# Fitting a helical minibinder to a phage tail terminator-like protein

A phenylalanine on a loop was the landmark of this site, a large aromatic ring near a helix rich in alanine. It belonged to our target, a phage tail terminator-like protein from Pseudomonadota.

The target sequence: MSEASIDRALEAAAVAALGPAFTGRIAAEGFAFTPPSSSPWAQLTHLRAGADVASLGAGGMDEHVGVFQIDVNVPESGGNPRATLLQHADQLRGYFVAGRRFAHSNQSVRVTRADVSQIRRVDGWQRVSVSVRYSAFSTRPEV

The starting design, a minibinder of 73 residues: SEALRRRLRAIFEAGQRGHAEGGTAAHLAELQLEALEQYANGANDPDPDFNPEVRRYARELAERLREIFRRHQ

Structure prediction before any mutation:
Amino acid sequence: MSEASIDRALEAAAVAALGPAFTGRIAAEGFAFTPPSSSPWAQLTHLRAGADVASLGAGGMDEHVGVFQIDVNVPESGGNPRATLLQHADQLRGYFVAGRRFAHSNQSVRVTRADVSQIRRVDGWQRVSVSVRYSAFSTRPEV
Amino acid sequence: SEALRRRLRAIFEAGQRGHAEGGTAAHLAELQLEALEQYANGANDPDPDFNPEVRRYARELAERLREIFRRHQ
């Protein structure tokens, strides 16, 4: 299923991009997660925008677009939470450069851009979001 | 580089630990294996500091982790 493969490719890329600072502290959709008390953690949210016909007929292609959002959280009580967040955001943007592809099975996903949000406070955390915009093409089965 | 090798090793070790724990941790462990395979394929990294030696290391770690997963399923 193309949507499952797109999701898997982006999830795996996000885990790799976050790196060892976030080992065991990544909240994935559909899994129970308890934020740590005083360590950085991340949350992954896949915002699908839909699939459109890119070419007609059996054996044609559909284009899937969406946003894979990575929320990075650091404690407010840290030494310099703003600088820490921006370092993580730069690392994520550097991983998700426009044109870069990630694959799972026979499905490729292309990054079209990555954007960094405003920094905001949430429940004792400082948070920034990196929104990875992507497109992916899938082939409809022959009939 | 040595920093990238340490990152790849950390990904492997997180996958190994998560697989042994089961549940939510096992899902994250499968993503760690997928991430090692993405590094090993090289197609996902236009960074000029990413080189054949790093790809081989990522491939070796992915193969080891895949074997660990197969034995314990």

Every structure and binding effect here was predicted by computer, and none was measured at the bench. In each trial, a script made one substitution in the best design so far, which I will call the reference.

## Along the binder's two helices

The first trial changed L to K at position 28, in the binder's second helix. The starting design could not be placed reliably on the target, so the leucine had no known partners. The variant ranked worse. Its placement was uncertain too, leaving no contacts to explain the result.

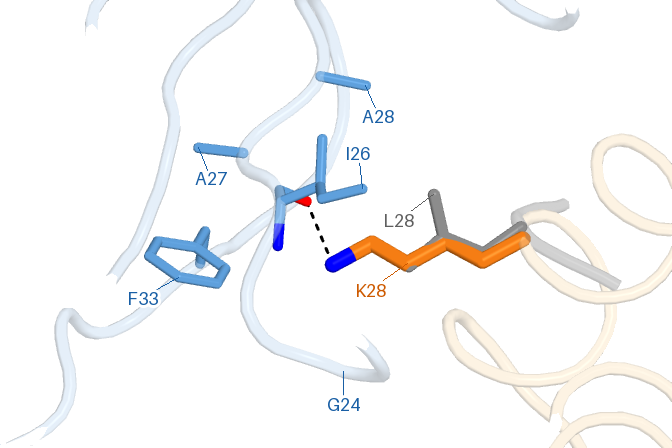
L to K at position 28, with the old side chain in gray, the new one in orange, and target G24, I26, A27, A28 and F33 in blue. Only one of the repeated predictions is pictured each time, with dashes for its possible hydrogen bonds; a bond that most other predictions lack is treated as absent in the text.

Trial 2 tried E to H at position 30, on the same helix, where the glutamate's contacts were likewise unknown. Computed binding stayed about level, and the reference was kept. Removing this negative charge did not settle the binder into a pose.

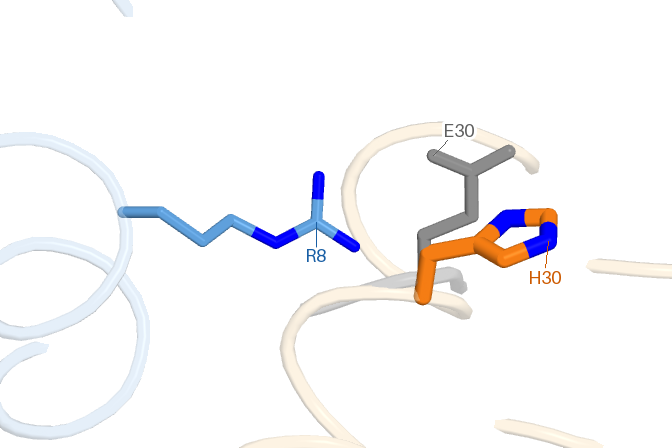
E to H at position 30, shown with target R8.

Trial 3 moved to the first helix with R to V at position 7, replacing an arginine that had no assignable partner. This was a poorer predicted binder, still without a dependable pose. Valine branches close to the backbone and suits helices less well than arginine, which may have contributed.

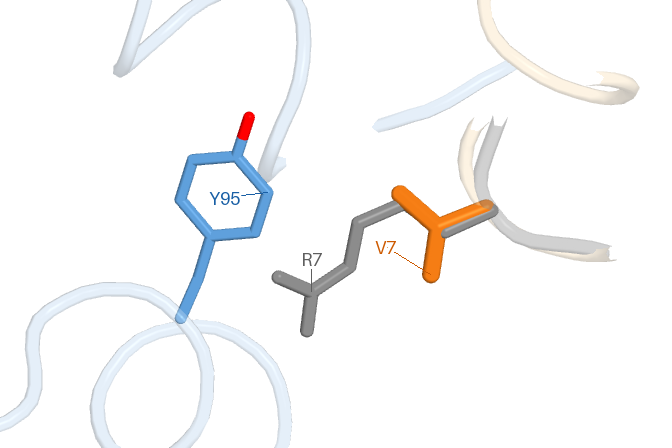
R to V at position 7 near target Y95, with the old binder laid onto the new pose.

In trial 4, the substitution was A to P at position 14, another first-helix residue of unknown contacts. Computed binding went down. No clear interface emerged, but proline lacks the backbone hydrogen that helical hydrogen bonds use, so it plausibly disturbed the fold.

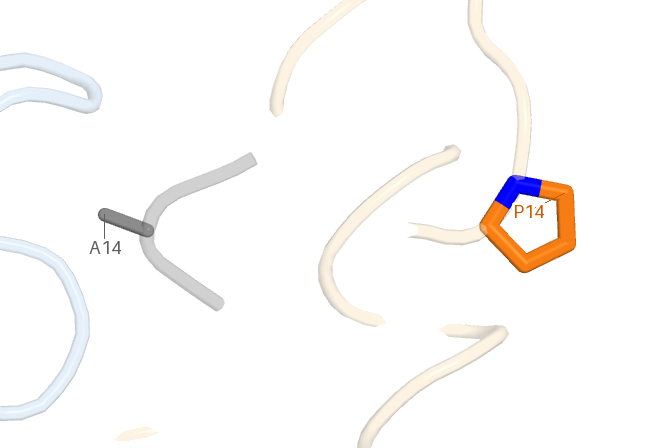
A to P at position 14, with the old binder overlaid on the new pose and no target residue near enough to draw.

Trial 5 made A to S at position 35, in the second helix, where the alanine's partners were undetermined. The design underperformed in silico and remained unplaced. Serine's lower preference for helices was one possible cause.

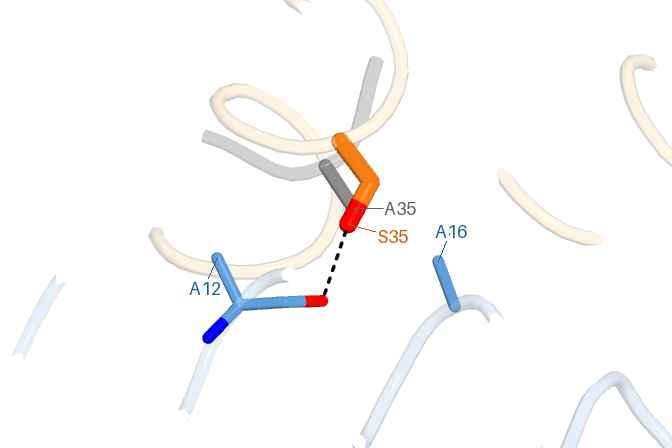
A to S at position 35, shown with target A12 and A16.

One turn away, trial 6 changed L to N at position 31, again with no trustworthy contacts for the old residue. The variant was expected to be a weaker binder. Its pose stayed unresolved, so I can only suggest that the leucine's nonpolar surface had been useful.

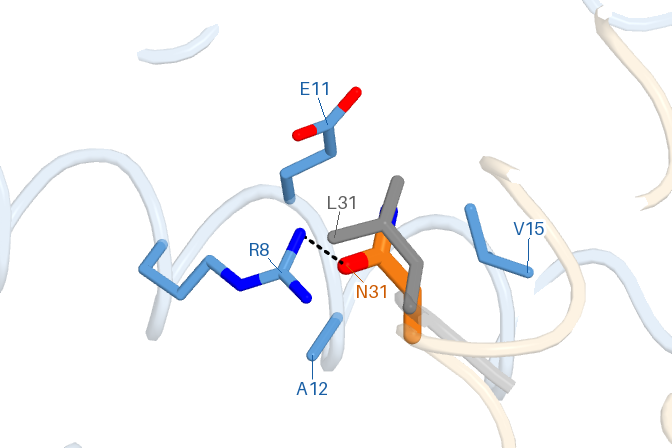
L to N at position 31, shown with target R8, E11, A12 and V15.

Trial 7 introduced Q to Y at position 38, farther along the second helix, where the glutamine had no established partner. It ranked worse. With neither design firmly docked, the contacts offered no explanation.

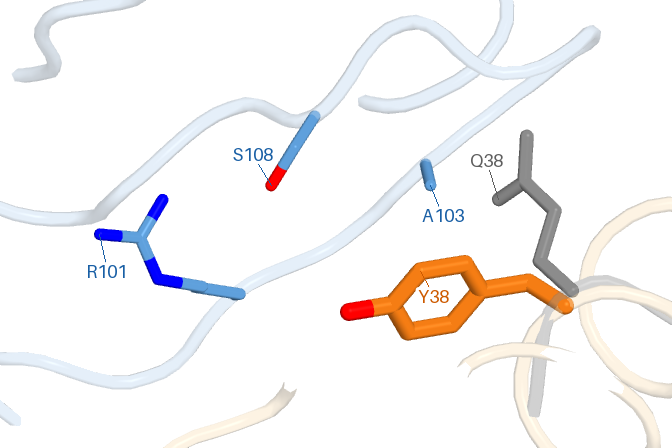
Q to Y at position 38 near target R101, A103 and S108, with the old binder superimposed on the new pose.

Trial 8 made the same exchange elsewhere on that helix, Q to Y at position 32, at another glutamine of unknown contacts. This design outperformed the start in silico and became the reference. The binder now took a well-defined pose, with its Y32 resting against target V15. The broad ring probably covered that nonpolar side chain in a way that flexible, polar glutamine could not, though its hydroxyl may also have mattered.

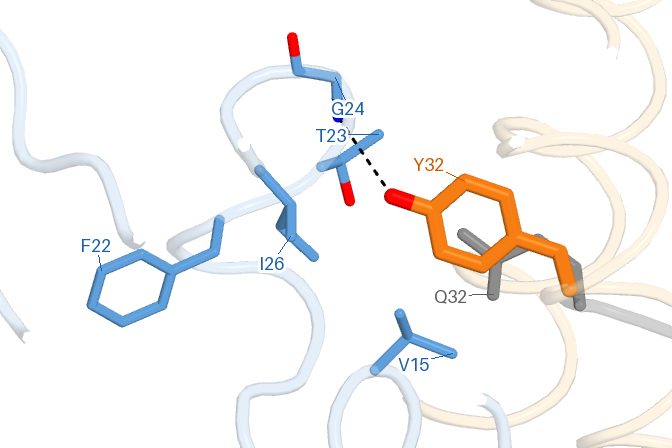
Q to Y at position 32, shown with target V15, F22, T23, G24 and I26.

## The target's T23 loop and alanine-rich helix

With Y32 in place, trial 9 changed A to S at position 14. The alanine had lain against T23, on a target loop. Computed binding went up, and the serine was carried forward. It preserved the contact and added a hydrogen bond to T23. A small hydroxyl-bearing residue seemed a good match for threonine, and unlike the earlier proline it could maintain the helix's backbone bonding.

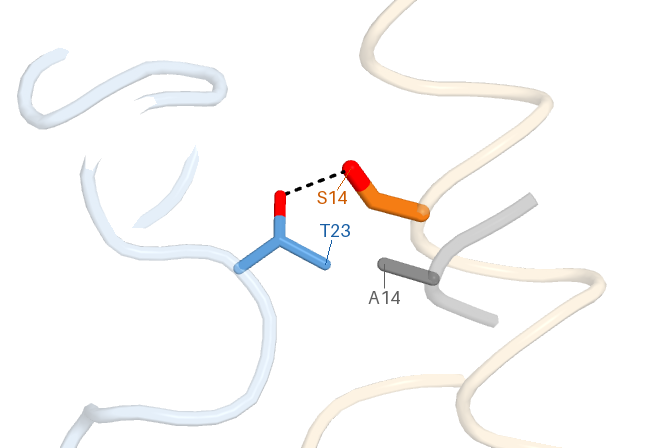
A to S at position 14, shown with target T23.

Trial 10 tested I to V at position 11, where the isoleucine touched A16 on the target helix. The result was a poorer predicted binder, so isoleucine stayed. Valine still reached A16, but with one carbon fewer it probably filled the space over that small alanine less snugly.

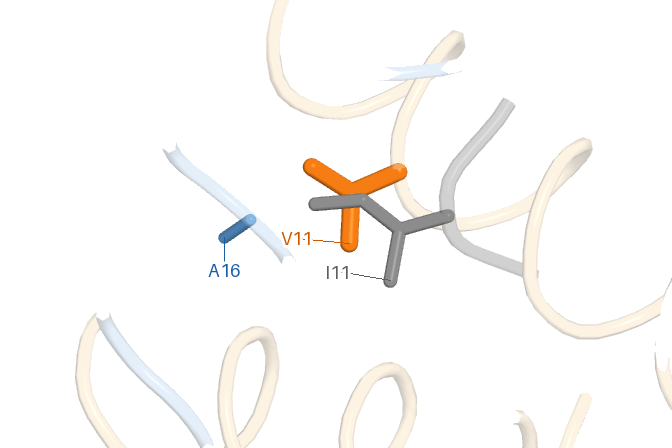
I to V at position 11, shown with target A16.

Trial 11 also shortened a side chain, E to D at position 34. The glutamate had leaned on target A12 and H104 and formed a hydrogen bond with the histidine. The variant ranked better and became the reference. Aspartate traded those contacts for a salt bridge with target R8. Both acids carry the same charge, so the likely difference was reach, with the shorter one holding its charge where the arginine could pair with it.

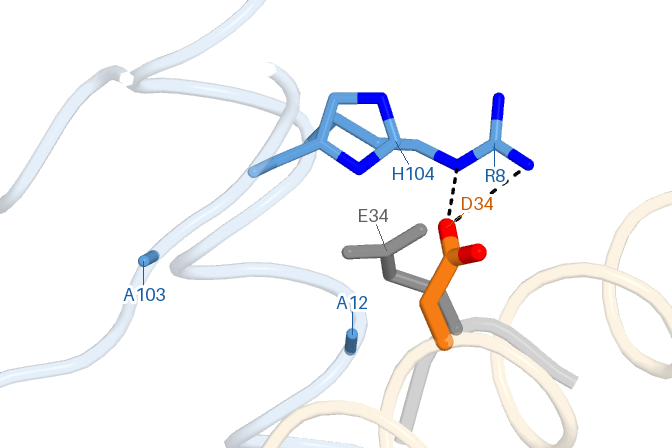
E to D at position 34, shown with target R8, A12, A103 and H104.

## Around target V15 and F31

The reference now carried S14, Y32 and D34. Trial 12 changed Y to F at position 32, removing only the hydroxyl from the ring that lay on target V15. Computed binding fell sharply, and the binder lost its defined pose. A ring alone was apparently insufficient. The hydroxyl may have oriented it or suited a partly polar environment, but no hydrogen bond was identified for the tyrosine, so the contacts did not account for so large a loss.

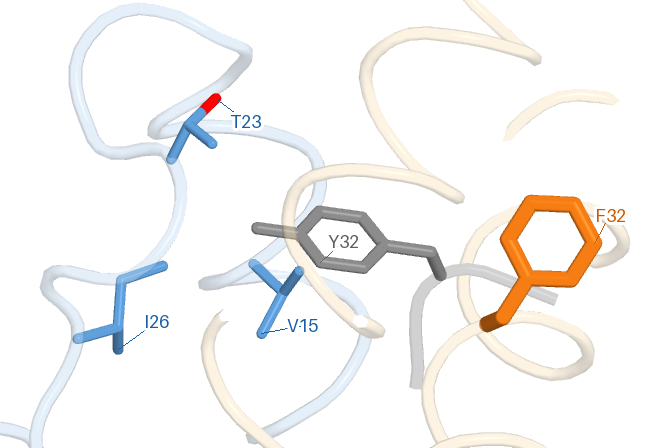
Y to F at position 32, shown with target V15, T23 and I26.

Trial 13 made H to L at position 27, early in the second helix. The histidine had sat against target F31, our landmark phenylalanine. This design ranked far worse. Leucine made no lasting contact with the target, despite being more hydrophobic. The flat histidine ring presumably fitted against F31 in a way that a branched side chain could not.

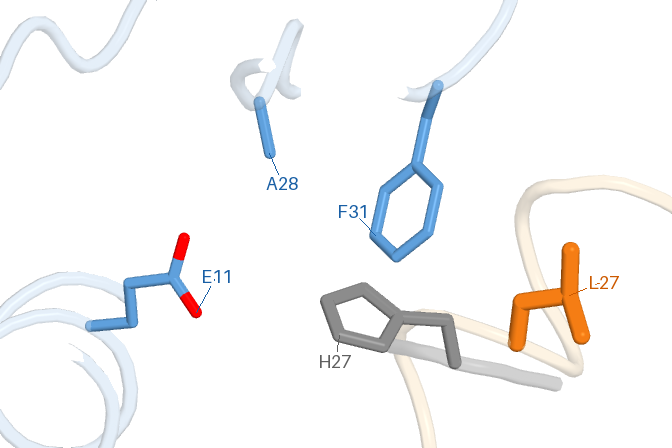
H to L at position 27, shown with target E11, A28 and F31.

Trial 14 returned to the tyrosine on target V15, with Y to I at position 32. The variant was expected to be a much weaker binder, and its placement became uncertain. Glutamine had offered polarity, phenylalanine a ring and isoleucine nonpolar bulk, yet only tyrosine supported a clear pose. I would infer that this position needed ring and hydroxyl together.

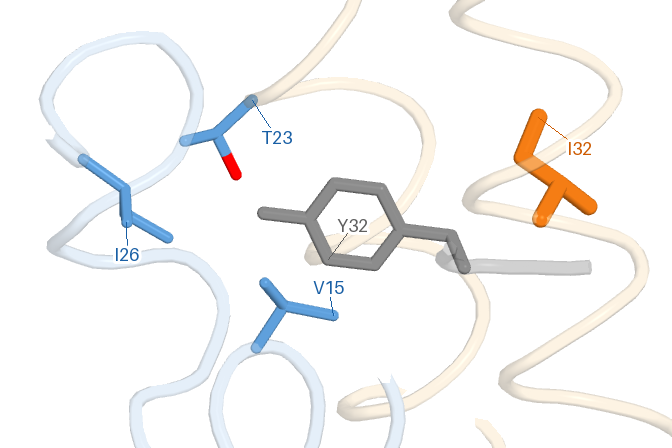
Y to I at position 32 near target V15, T23 and I26, with the variant laid onto the earlier design's pose.

Trial 15 changed T to F at position 24, in the loop between the binder's first two helices, where the threonine also touched target F31. It underperformed badly in silico, and the reference stood. No reliable pose remained. Two phenylalanines can pack well together, but here the larger residue may have crowded the interface or disrupted the binder's turn.

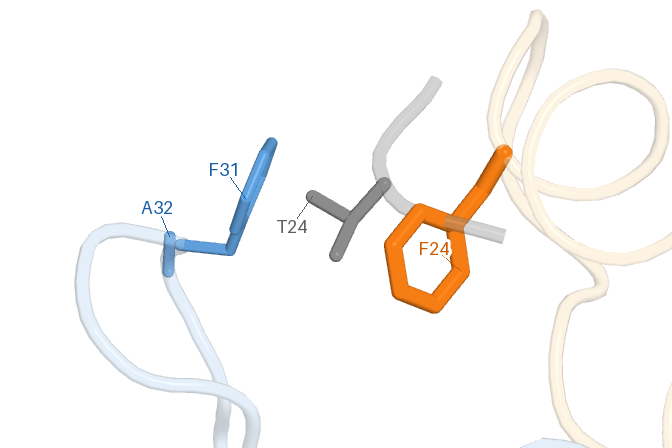
T to F at position 24 near target F31 and A32, with the variant overlaid on the earlier design's pose.

## The far end of the binder's first helix

Trial 16 made G to I at position 18, where the glycine had no consistent contact with the target. This was a better predicted binder, and the substitution was kept. Isoleucine settled against target T23 and G24. Elsewhere, binder Y39 gained a hydrogen bond to target R100, while binder R17 came close to target R25, a potentially repulsive pairing. The gain probably came from covering more of the target loop, and replacing flexible glycine may also have steadied the helix.

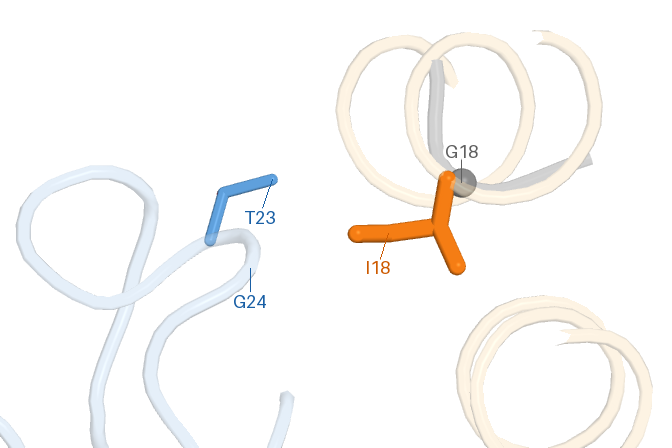
G to I at position 18, shown with target T23 and G24.

## The interface as a whole

The best design overall combined S14, I18, Y32 and D34. It ranked far better than the start, and its interface was predicted with confidence.

Its sequence: SEALRRRLRAIFESGQRIHAEGGTAAHLAELYLDALEQYANGANDPDPDFNPEVRRYARELAERLREIFRRHQ

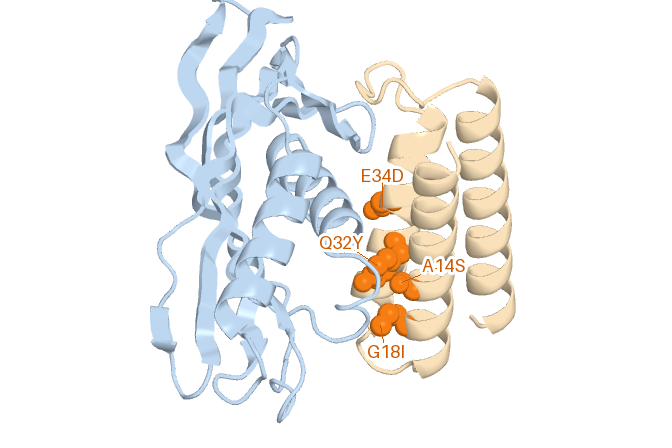
The whole final complex, with the target in pale blue, the binder in pale orange and the side chains that differ from the start as orange spheres.

So what did this target want from a binder? Over its helix, the predictions favored tyrosine at binder position 32 against target V15, and isoleucine at 11 against target A16. Binder L31 lay across target R8, E11, A12 and V15. At the target's T23 loop, they favored a small hydrogen-bonding serine at binder position 14 and a nonpolar isoleucine at 18. Beside target F31, they favored keeping binder H27 and T24.

Polar contacts completed the modelled interface. Target R8 paired with binder E30 and D34, with the shorter acid preferred at 34. Binder Y39 formed hydrogen bonds to target Y95 and R100, and binder D45 made a salt bridge with R100, although neither binder position was varied. Binder Q38 bonded to the target backbone at A9 and A103.

The predictions argued against proline at binder position 14, a smaller residue at 11 and polar replacements for the leucines at 28 and 31. They argued most strongly against giving up the tyrosine at 32, or putting leucine at 27 or phenylalanine at 24. Even opposite the target's nonpolar residues, they favored side chains of a particular shape and polarity over ones that were simply more hydrophobic.